# Side-chain swaps in a minibinder against a nucleotidyltransferase domain

The target is a nucleotidyltransferase domain-containing protein from Bacillota.

Target sequence: MEQAIWEELAEGMANILGDKLEAVILYGSYARGTQDAESDIDIALILRGKPDRNTADHLQDFLTDMDIKHGKLFSVVDIDADRFVRLQNVLPFYRNIQTEGVVLWKTA

Starting minibinder: QEIQQLIKILEAKQIIIEAIIEFGINSDTIEILNPMMKYLIRDIKFLRKELRKGKIGGKKKKKRKKKKKKKKKK

The two are predicted to dock like this:
């Protein structure tokens, strides 16, 4: 059940973001298995550069539709791919995503 | 509109703080800046969620459920 949701999320994001998408990573309570019924679904988007306005708007519409369809809030943070690698040992937020995160999708 | 502008301001602050941390000025400065990054990321996430809640309400013109709620209110 949840695997189908992760696949739906990752496929939609990859279709919208194209070559800018480096990875989709689940973190937070859902990655740790400590979520409850009111927990947000925490998602880190690792991006190569900033998407244009039309692409960003499309992504937000997709996420809103996902929120409605599944009755959950997908809490998404955008992280620059280069900064994610360079700062992962200095910035605890990036390090925690690296160590506890579940990679839902990654570019080849 | 104001939420979108605030998000842009907070994202700019994030980039500046990350640049300062990246240059490794000293451990004392990094210890001060890391908690600031934690709260900044939290605030950006919160504001983005508020925007999406507004968009969910705006998509209500597609909803047949609104007619059901009006019918049941009677």
């Amino acid at each position: 059940m949840e695997q189908a949701i992760w696949e739906e999320l990752a496929e939609g994001m990859a279709n919208i973001l194209g070559d800018k998408l480096e990875a989709v990573i689940l973190y937070g309570s859902y990655a740790r298995g400590t979520q409850d019924a009111e927990s947000d679904i925490d998602i880190a988007l690792i991006l190569r550069g900033k998407p244009d306005r039309n692409t960003a708007d499309h992504l937000q519409d997709f996420l809103t539709d996902m929120d409605i369809k599944h009755g959950k809030l997908f809490s998404v943070v955008d992280i620059d791919a280069d900064r994610f690698v360079r700062l992962q040992n200095v910035l605890p937020f990036y390090r925690n995503i690296q160590t506890e995160g579940v990679v839902l999708w990654k570019t080849a | 509109q104001e939420i979108q502008q605030l998000i842009k301001i907070l994202e700019a602050k994030q980039i500046i703080i990350e640049a300062i941390i990246e240059f490794g000025i000293n451990s004392d400065t990094i210890e001060i800046l890391n908690p600031m990054m934690k709260y900044l990321i939290r605030d950006i996430k919160f504001l983005r969620k508020e925007l999406r809640k507004g968009k969910i309400g705006g998509k209500k013109k597609k909803k047949r459920k609104k007619k059901k709620k009006k019918k049941k209110k009677k």

Every structure and every effect on binding described here is a computed prediction, not a measurement.

1. The first variant carries Ile41Glu and Lys55His, and the predicted result is a loss of binding relative to the starting design. Both swaps lie in the binder's helix 2. Neither design is placed reliably on the target, so contacts cannot explain the loss. The starting design remains the current lead.

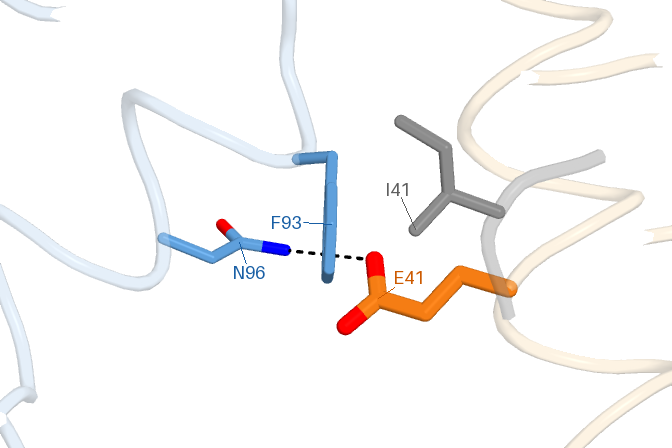
Ile41Glu near target Phe93 and Asn96, with the old binder laid onto the new pose, the old side chain gray, the new one orange and target residues blue. Dashes in these pictures mark polar contacts in a single prediction; the description keeps to bonds found in a majority of the models.

2. Three swaps are made in helix 2: Arg48Asn, Arg52Val and Lys59Tyr. Predicted binding declines. Each removes a positive charge, but with the binding geometry still uncertain, no particular contact can be blamed. The swaps are dropped.

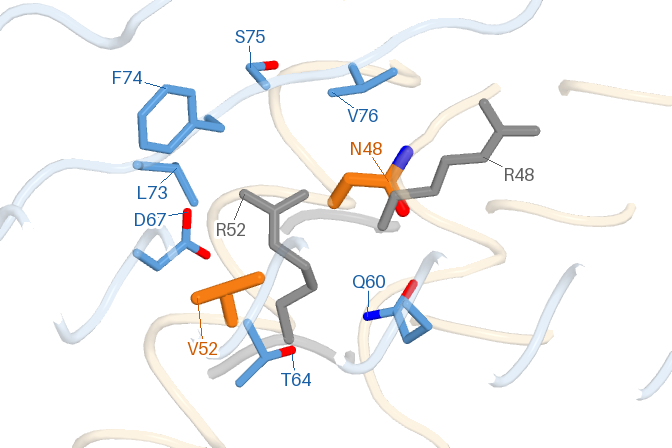
Arg52Val and Arg48Asn with target Gln60, Thr64, Asp67 and Leu73 to Val76.

3. The binder bearing Glu22Tyr is expected to stick about as well as the current lead. Trading an acid for an aromatic ring in helix 1 leaves the binder's placement unresolved, and Glu22 stays.

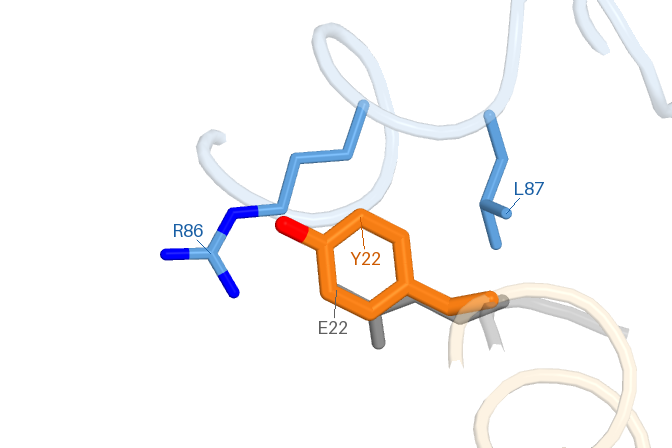
Glu22Tyr with target Arg86 and Leu87.

4. Next comes Met37His, in helix 2. This variant is predicted to bind more strongly than the current lead. A credible pose now emerges, with His37 resting against target Leu91 and Phe93. A flat ring may suit this hydrophobic patch better than flexible methionine does. The variant becomes the current lead.

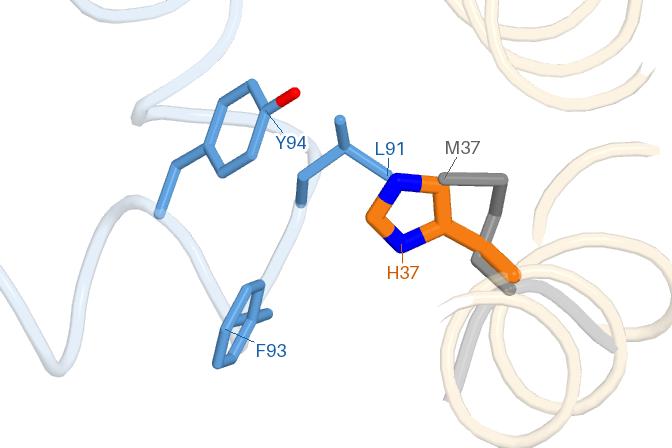
Met37His with target Leu91, Phe93 and Tyr94.

5. For the variant with Arg48Glu and Lys63Arg, both in helix 2, the computed result is a gain in binding. Arg48 had a salt bridge to target Asp78, whereas Glu48 only grazes target Val76. Arg63, unlike the lysine before it, pairs with target Asp65 and lies against Ile68. Elsewhere, binder Glu22 meets target Arg86, and binder Arg52 meets target Thr64 and Asp67. Binder Glu11 escapes the like charge of target Asp78, while binder Gln14 and Ile41 lose contacts. The benefit may come from this broad rearrangement, and both swaps are kept.

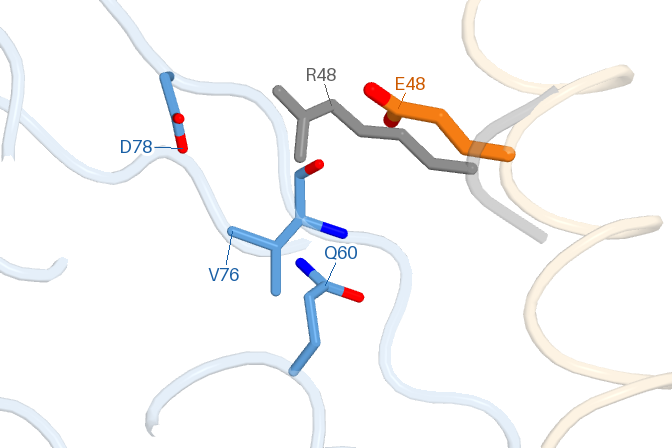
Arg48Glu with target Gln60, Val76 and Asp78.

6. Helix 2 receives Ile56Leu and Lys60Leu, and modelled binding declines. Ile56 lay against target Asp67 and Ile68, but Leu56 reaches only Ile68, and position 60 loses its light touch on that residue. Binder Arg52 also stops packing against target Thr64 and Asp67. A new salt bridge from binder Lys55 to target Asp61 apparently cannot offset the looser fit. Neither swap is kept.

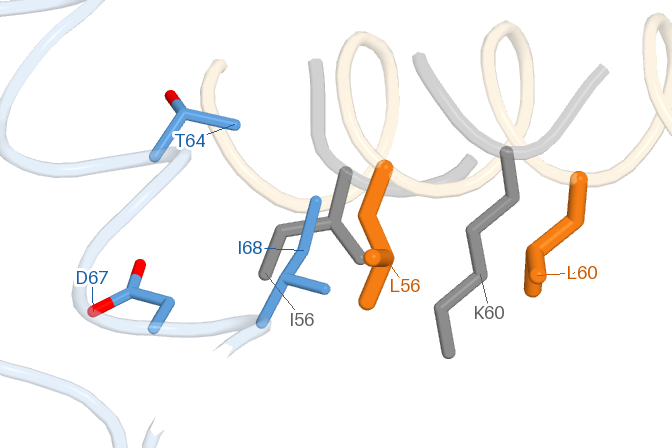
Ile56Leu and Lys60Leu with target Thr64, Asp67 and Ile68.

7. The binder bearing Gln1Ser, Gln4Glu and Ile15Val is predicted to stick better than the current lead. Position 1, at the N-terminus, and position 4, in helix 1, make no lasting target contact before or after. Further along that helix, valine skims target Arg83 just as isoleucine did. The contacts do not explain the gain, but all three swaps carry forward.

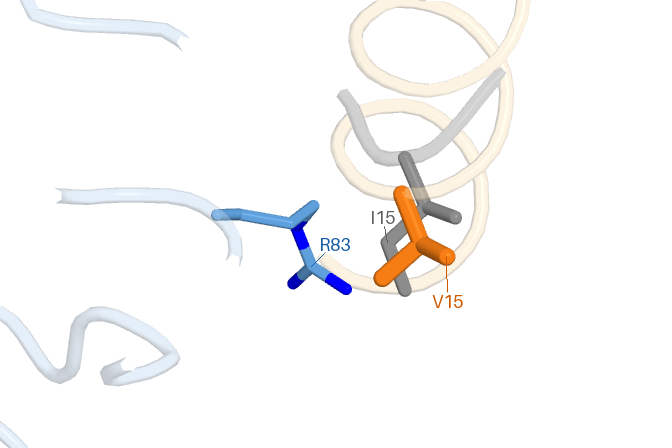
Ile15Val with target Arg83.

8. With Val15Asp, Lys38Thr and Lys70Phe, the variant is computed to bind more strongly than the current lead. Asp15 turns a glancing contact with target Arg83 into a salt bridge, and binder Glu22 now pairs with the same arginine. Thr38, in helix 2, newly brushes target Pro92, while position 70 in the tail stays unengaged. Charge pairing around Arg83 is the likeliest explanation, although no swap is tested alone. This is the new current lead.

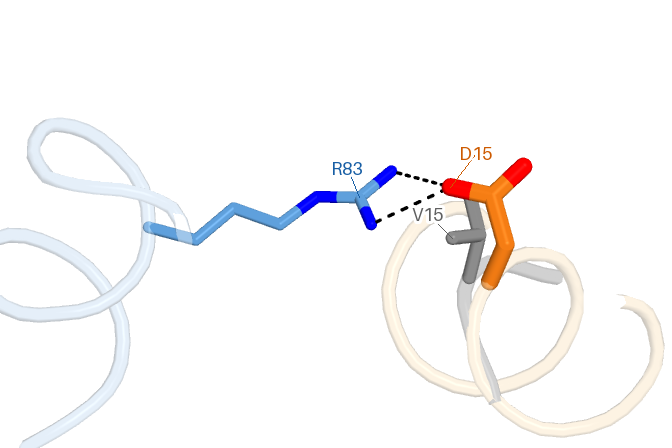
Val15Asp with target Arg83.

9. Binding is next examined for Ala19Asp, Gly24Thr and Glu48Lys, and the prediction is a loss. In helix 1, Asp19 forms a salt bridge with target Arg83, which alanine only grazed, but binder Glu22 loses its own bridge there, so the acids may be competing. Loop position 24 stays out of contact, and Lys48 lightly touches target Asp78 as well as Val76. Binder Ile41 gains packing against target Val77, while binder Arg52 loses a hydrogen bond to target Gln60. The current lead stands.

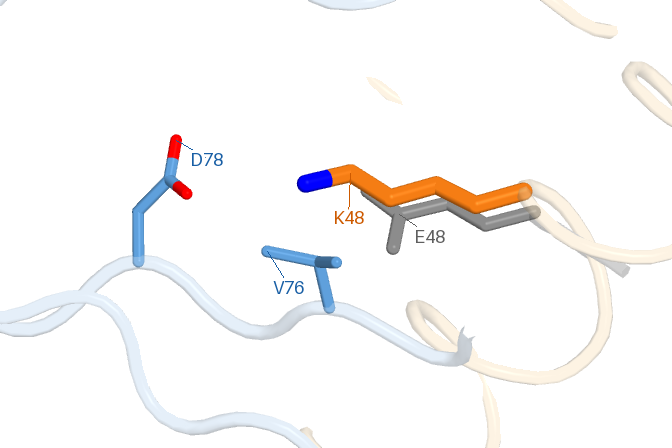
Glu48Lys with target Val76 and Asp78.

10. Three swaps are made in helix 1: Gln14Phe, Asp15Asn and Glu18Met. Predicted binding falls steeply. Glu18 nestled among target Arg83, Leu87, Leu91 and Tyr94, with a salt bridge to Arg83 and a hydrogen bond to Tyr94. Methionine retains only the packing against Arg83 and Leu91. Asn15 loses its salt bridge too, and position 14 merely shifts a faint contact from Tyr94 to Arg83. Links from binder Arg52 to target Gln60 and binder Lys59 to target Asp61 also break. Removing the two acids probably does most of the damage, and the variant is discarded.

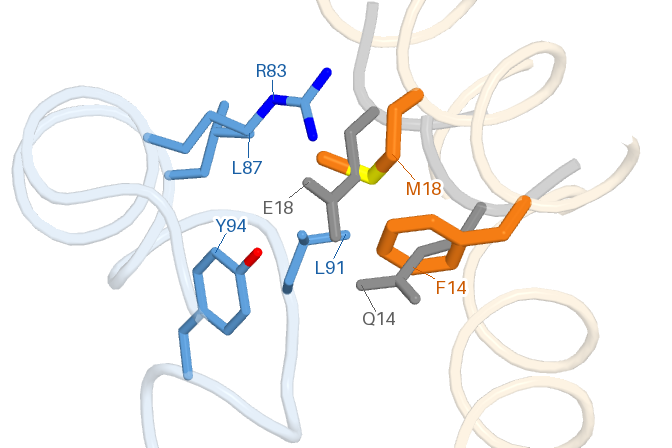
Glu18Met and Gln14Phe with target Arg83, Leu87, Leu91 and Tyr94.

11. The binder bearing Lys65Leu is expected to stick about as well as the current lead. Neither side chain, late in helix 2, holds a contact with the target. Binder Arg63 settles against target Ile68 without evident benefit, and the swap is not adopted.

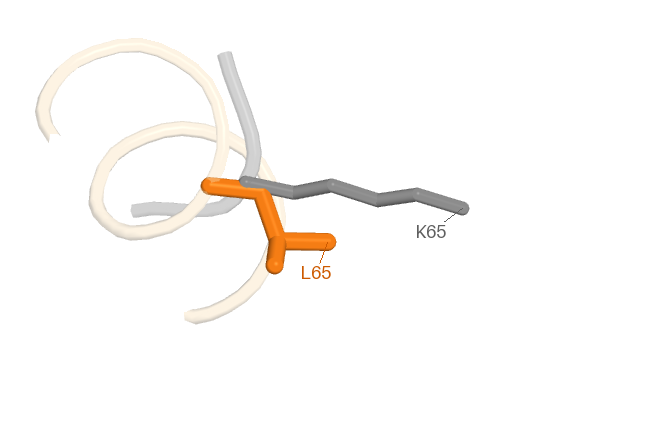
Lys65Leu, with no target residue near enough to draw.

12. Ile30Leu and Asn34Gln are evaluated together, and this variant is predicted to bind more strongly than the current lead. Both sit early in helix 2. Leu30 packs against target Val90, which isoleucine hardly reached, and Gln34 preserves asparagine's hydrogen bond to the Val90 backbone and its contact with target Pro92. Binder Ile21 gains target Leu91, binder His37 shifts from target Phe93 to Tyr94, and binder Arg52 gives up its hydrogen bond to target Gln60. A snugger fit around this hydrophobic target loop plausibly explains the gain. Both swaps are kept.

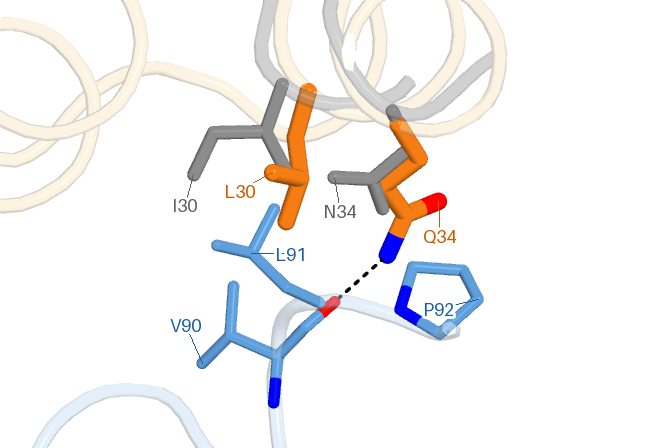
Asn34Gln and Ile30Leu with target Val90, Leu91 and Pro92.

13. For Glu4Lys, Ile16Asp and Lys60Leu, computed binding is roughly level with the current lead, which stays. The two helix 1 positions remain off the interface. Leu60 packs against target Ile68, where lysine only brushed it, and binder Arg63 joins it. Since Lys60Leu is tolerated here, Ile56Leu becomes the likelier cause of the decline in variant 6.

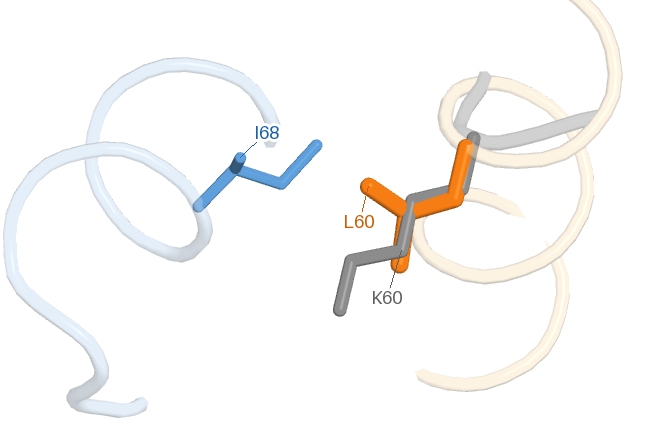
Lys60Leu with target Ile68.

14. One swap is made in each helix: Glu22Asp and Arg52Ile. The predicted outcome is a large decline in binding. The shorter Asp22 keeps a salt bridge to target Arg86 but loses Arg83 and Leu87. Arg52 stretched across target Leu63, Thr64, Asp67 and Leu73, pairing with Asp67 and hydrogen bonding to the Phe74 backbone, whereas isoleucine reaches only Leu73. Binder Ile56 loses its packing and binder Lys59 a backbone hydrogen bond, though binder Lys45 gains a bond to target Ser75. Reach seems important at both sites, but their effects cannot be separated. Both swaps are dropped.

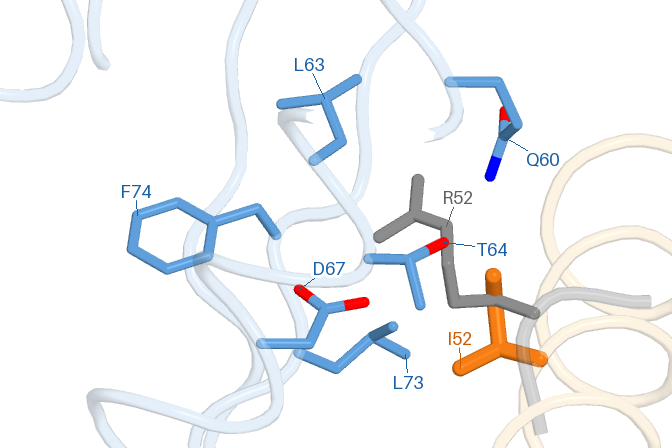
Arg52Ile with target Gln60, Leu63, Thr64, Asp67, Leu73 and Phe74.

15. The binder bearing Phe46Ala, Glu48Lys and Lys71Pro is modelled to stick about as well as the current lead. Positions 46, in helix 2, and 71, in the tail, stay clear of the target. Lys48 replaces a faint touch on target Val76 with a hydrogen bond to its backbone, and binder Ile41 and Lys55 gain packing against target Val77 and Gln60, respectively. However, binder Glu11 nears the like-charged target Asp78, and binder Ile21 leaves target Leu91. These changes may cancel, and none is kept.

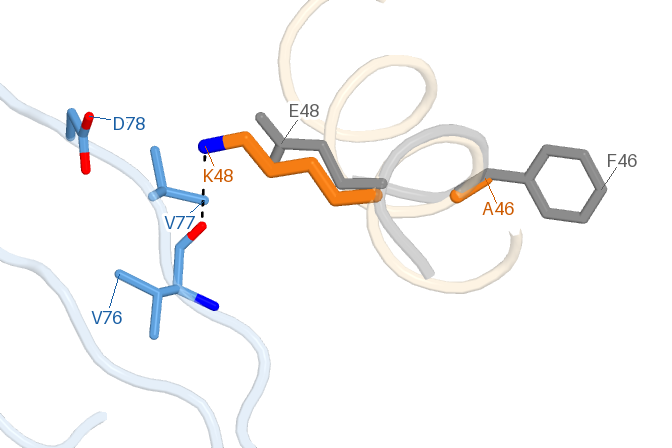
Glu48Lys and Phe46Ala with target Val76, Val77 and Asp78.

16. Evaluated alone, Lys71Pro is predicted to bind about as strongly as the current lead. Neither lysine nor proline engages the target from this tail position, and the current lead is unchanged.

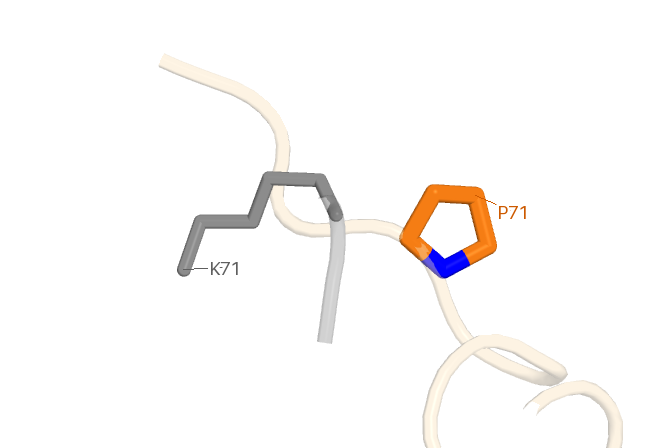
Lys71Pro, with the old binder laid onto the new pose and no target residue near enough to draw.

The best design overall is variant 12, predicted to bind far better than the start and with a confidently modelled interface. Relative to the start, it carries Gln1Ser, Gln4Glu, Ile15Asp, Ile30Leu, Asn34Gln, Met37His, Lys38Thr, Arg48Glu, Lys63Arg and Lys70Phe.

Final sequence: SEIEQLIKILEAKQDIIEAIIEFGINSDTLEILQPMHTYLIRDIKFLEKELRKGKIGGKKKKRRKKKKKFKKKK

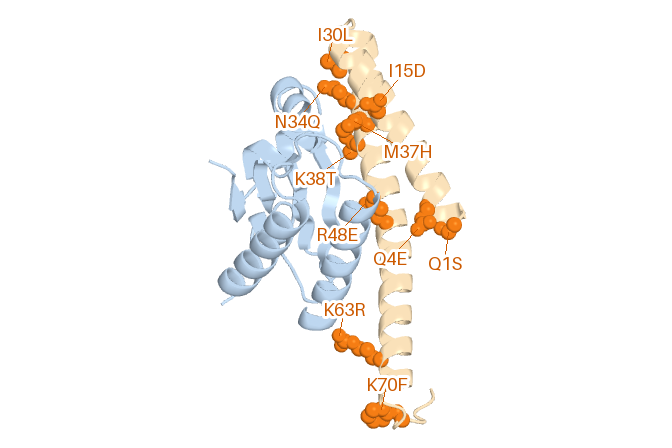
The whole final complex, with the target pale blue, the binder pale orange and side chains that differ from the start as orange spheres.

The predictions favor a binder that matches three regions of this target. For target Arg83 and Arg86, they favor acids on binder helix 1: aspartate at 15 and glutamate at 18 and 22, with Glu18 also hydrogen bonding to target Tyr94. For the hydrophobic target stretch from Val90 to Tyr94, they favor close packing by binder Ile21, Leu30, Ile41 and the ring of His37, with an amide at 34 to bond to the target backbone.

For the target's acidic surface, they favor long, positive side chains on helix 2. Binder Lys45 pairs with target Asp42, Lys49 with target Asp40, Arg52 with target Asp67, and Lys59 with target Asp61 and Asp65, while binder Ile56 packs against target Asp67 and Ile68.

The cautions come from combined swaps, so they are inferences: avoid neutralizing binder positions 15 and 18, shortening 22, replacing Arg52 with a branched hydrophobic residue, reshaping Ile56, or crowding another acid in at 19. Swaps at 65 and 71, away from the interface, offer no predicted benefit.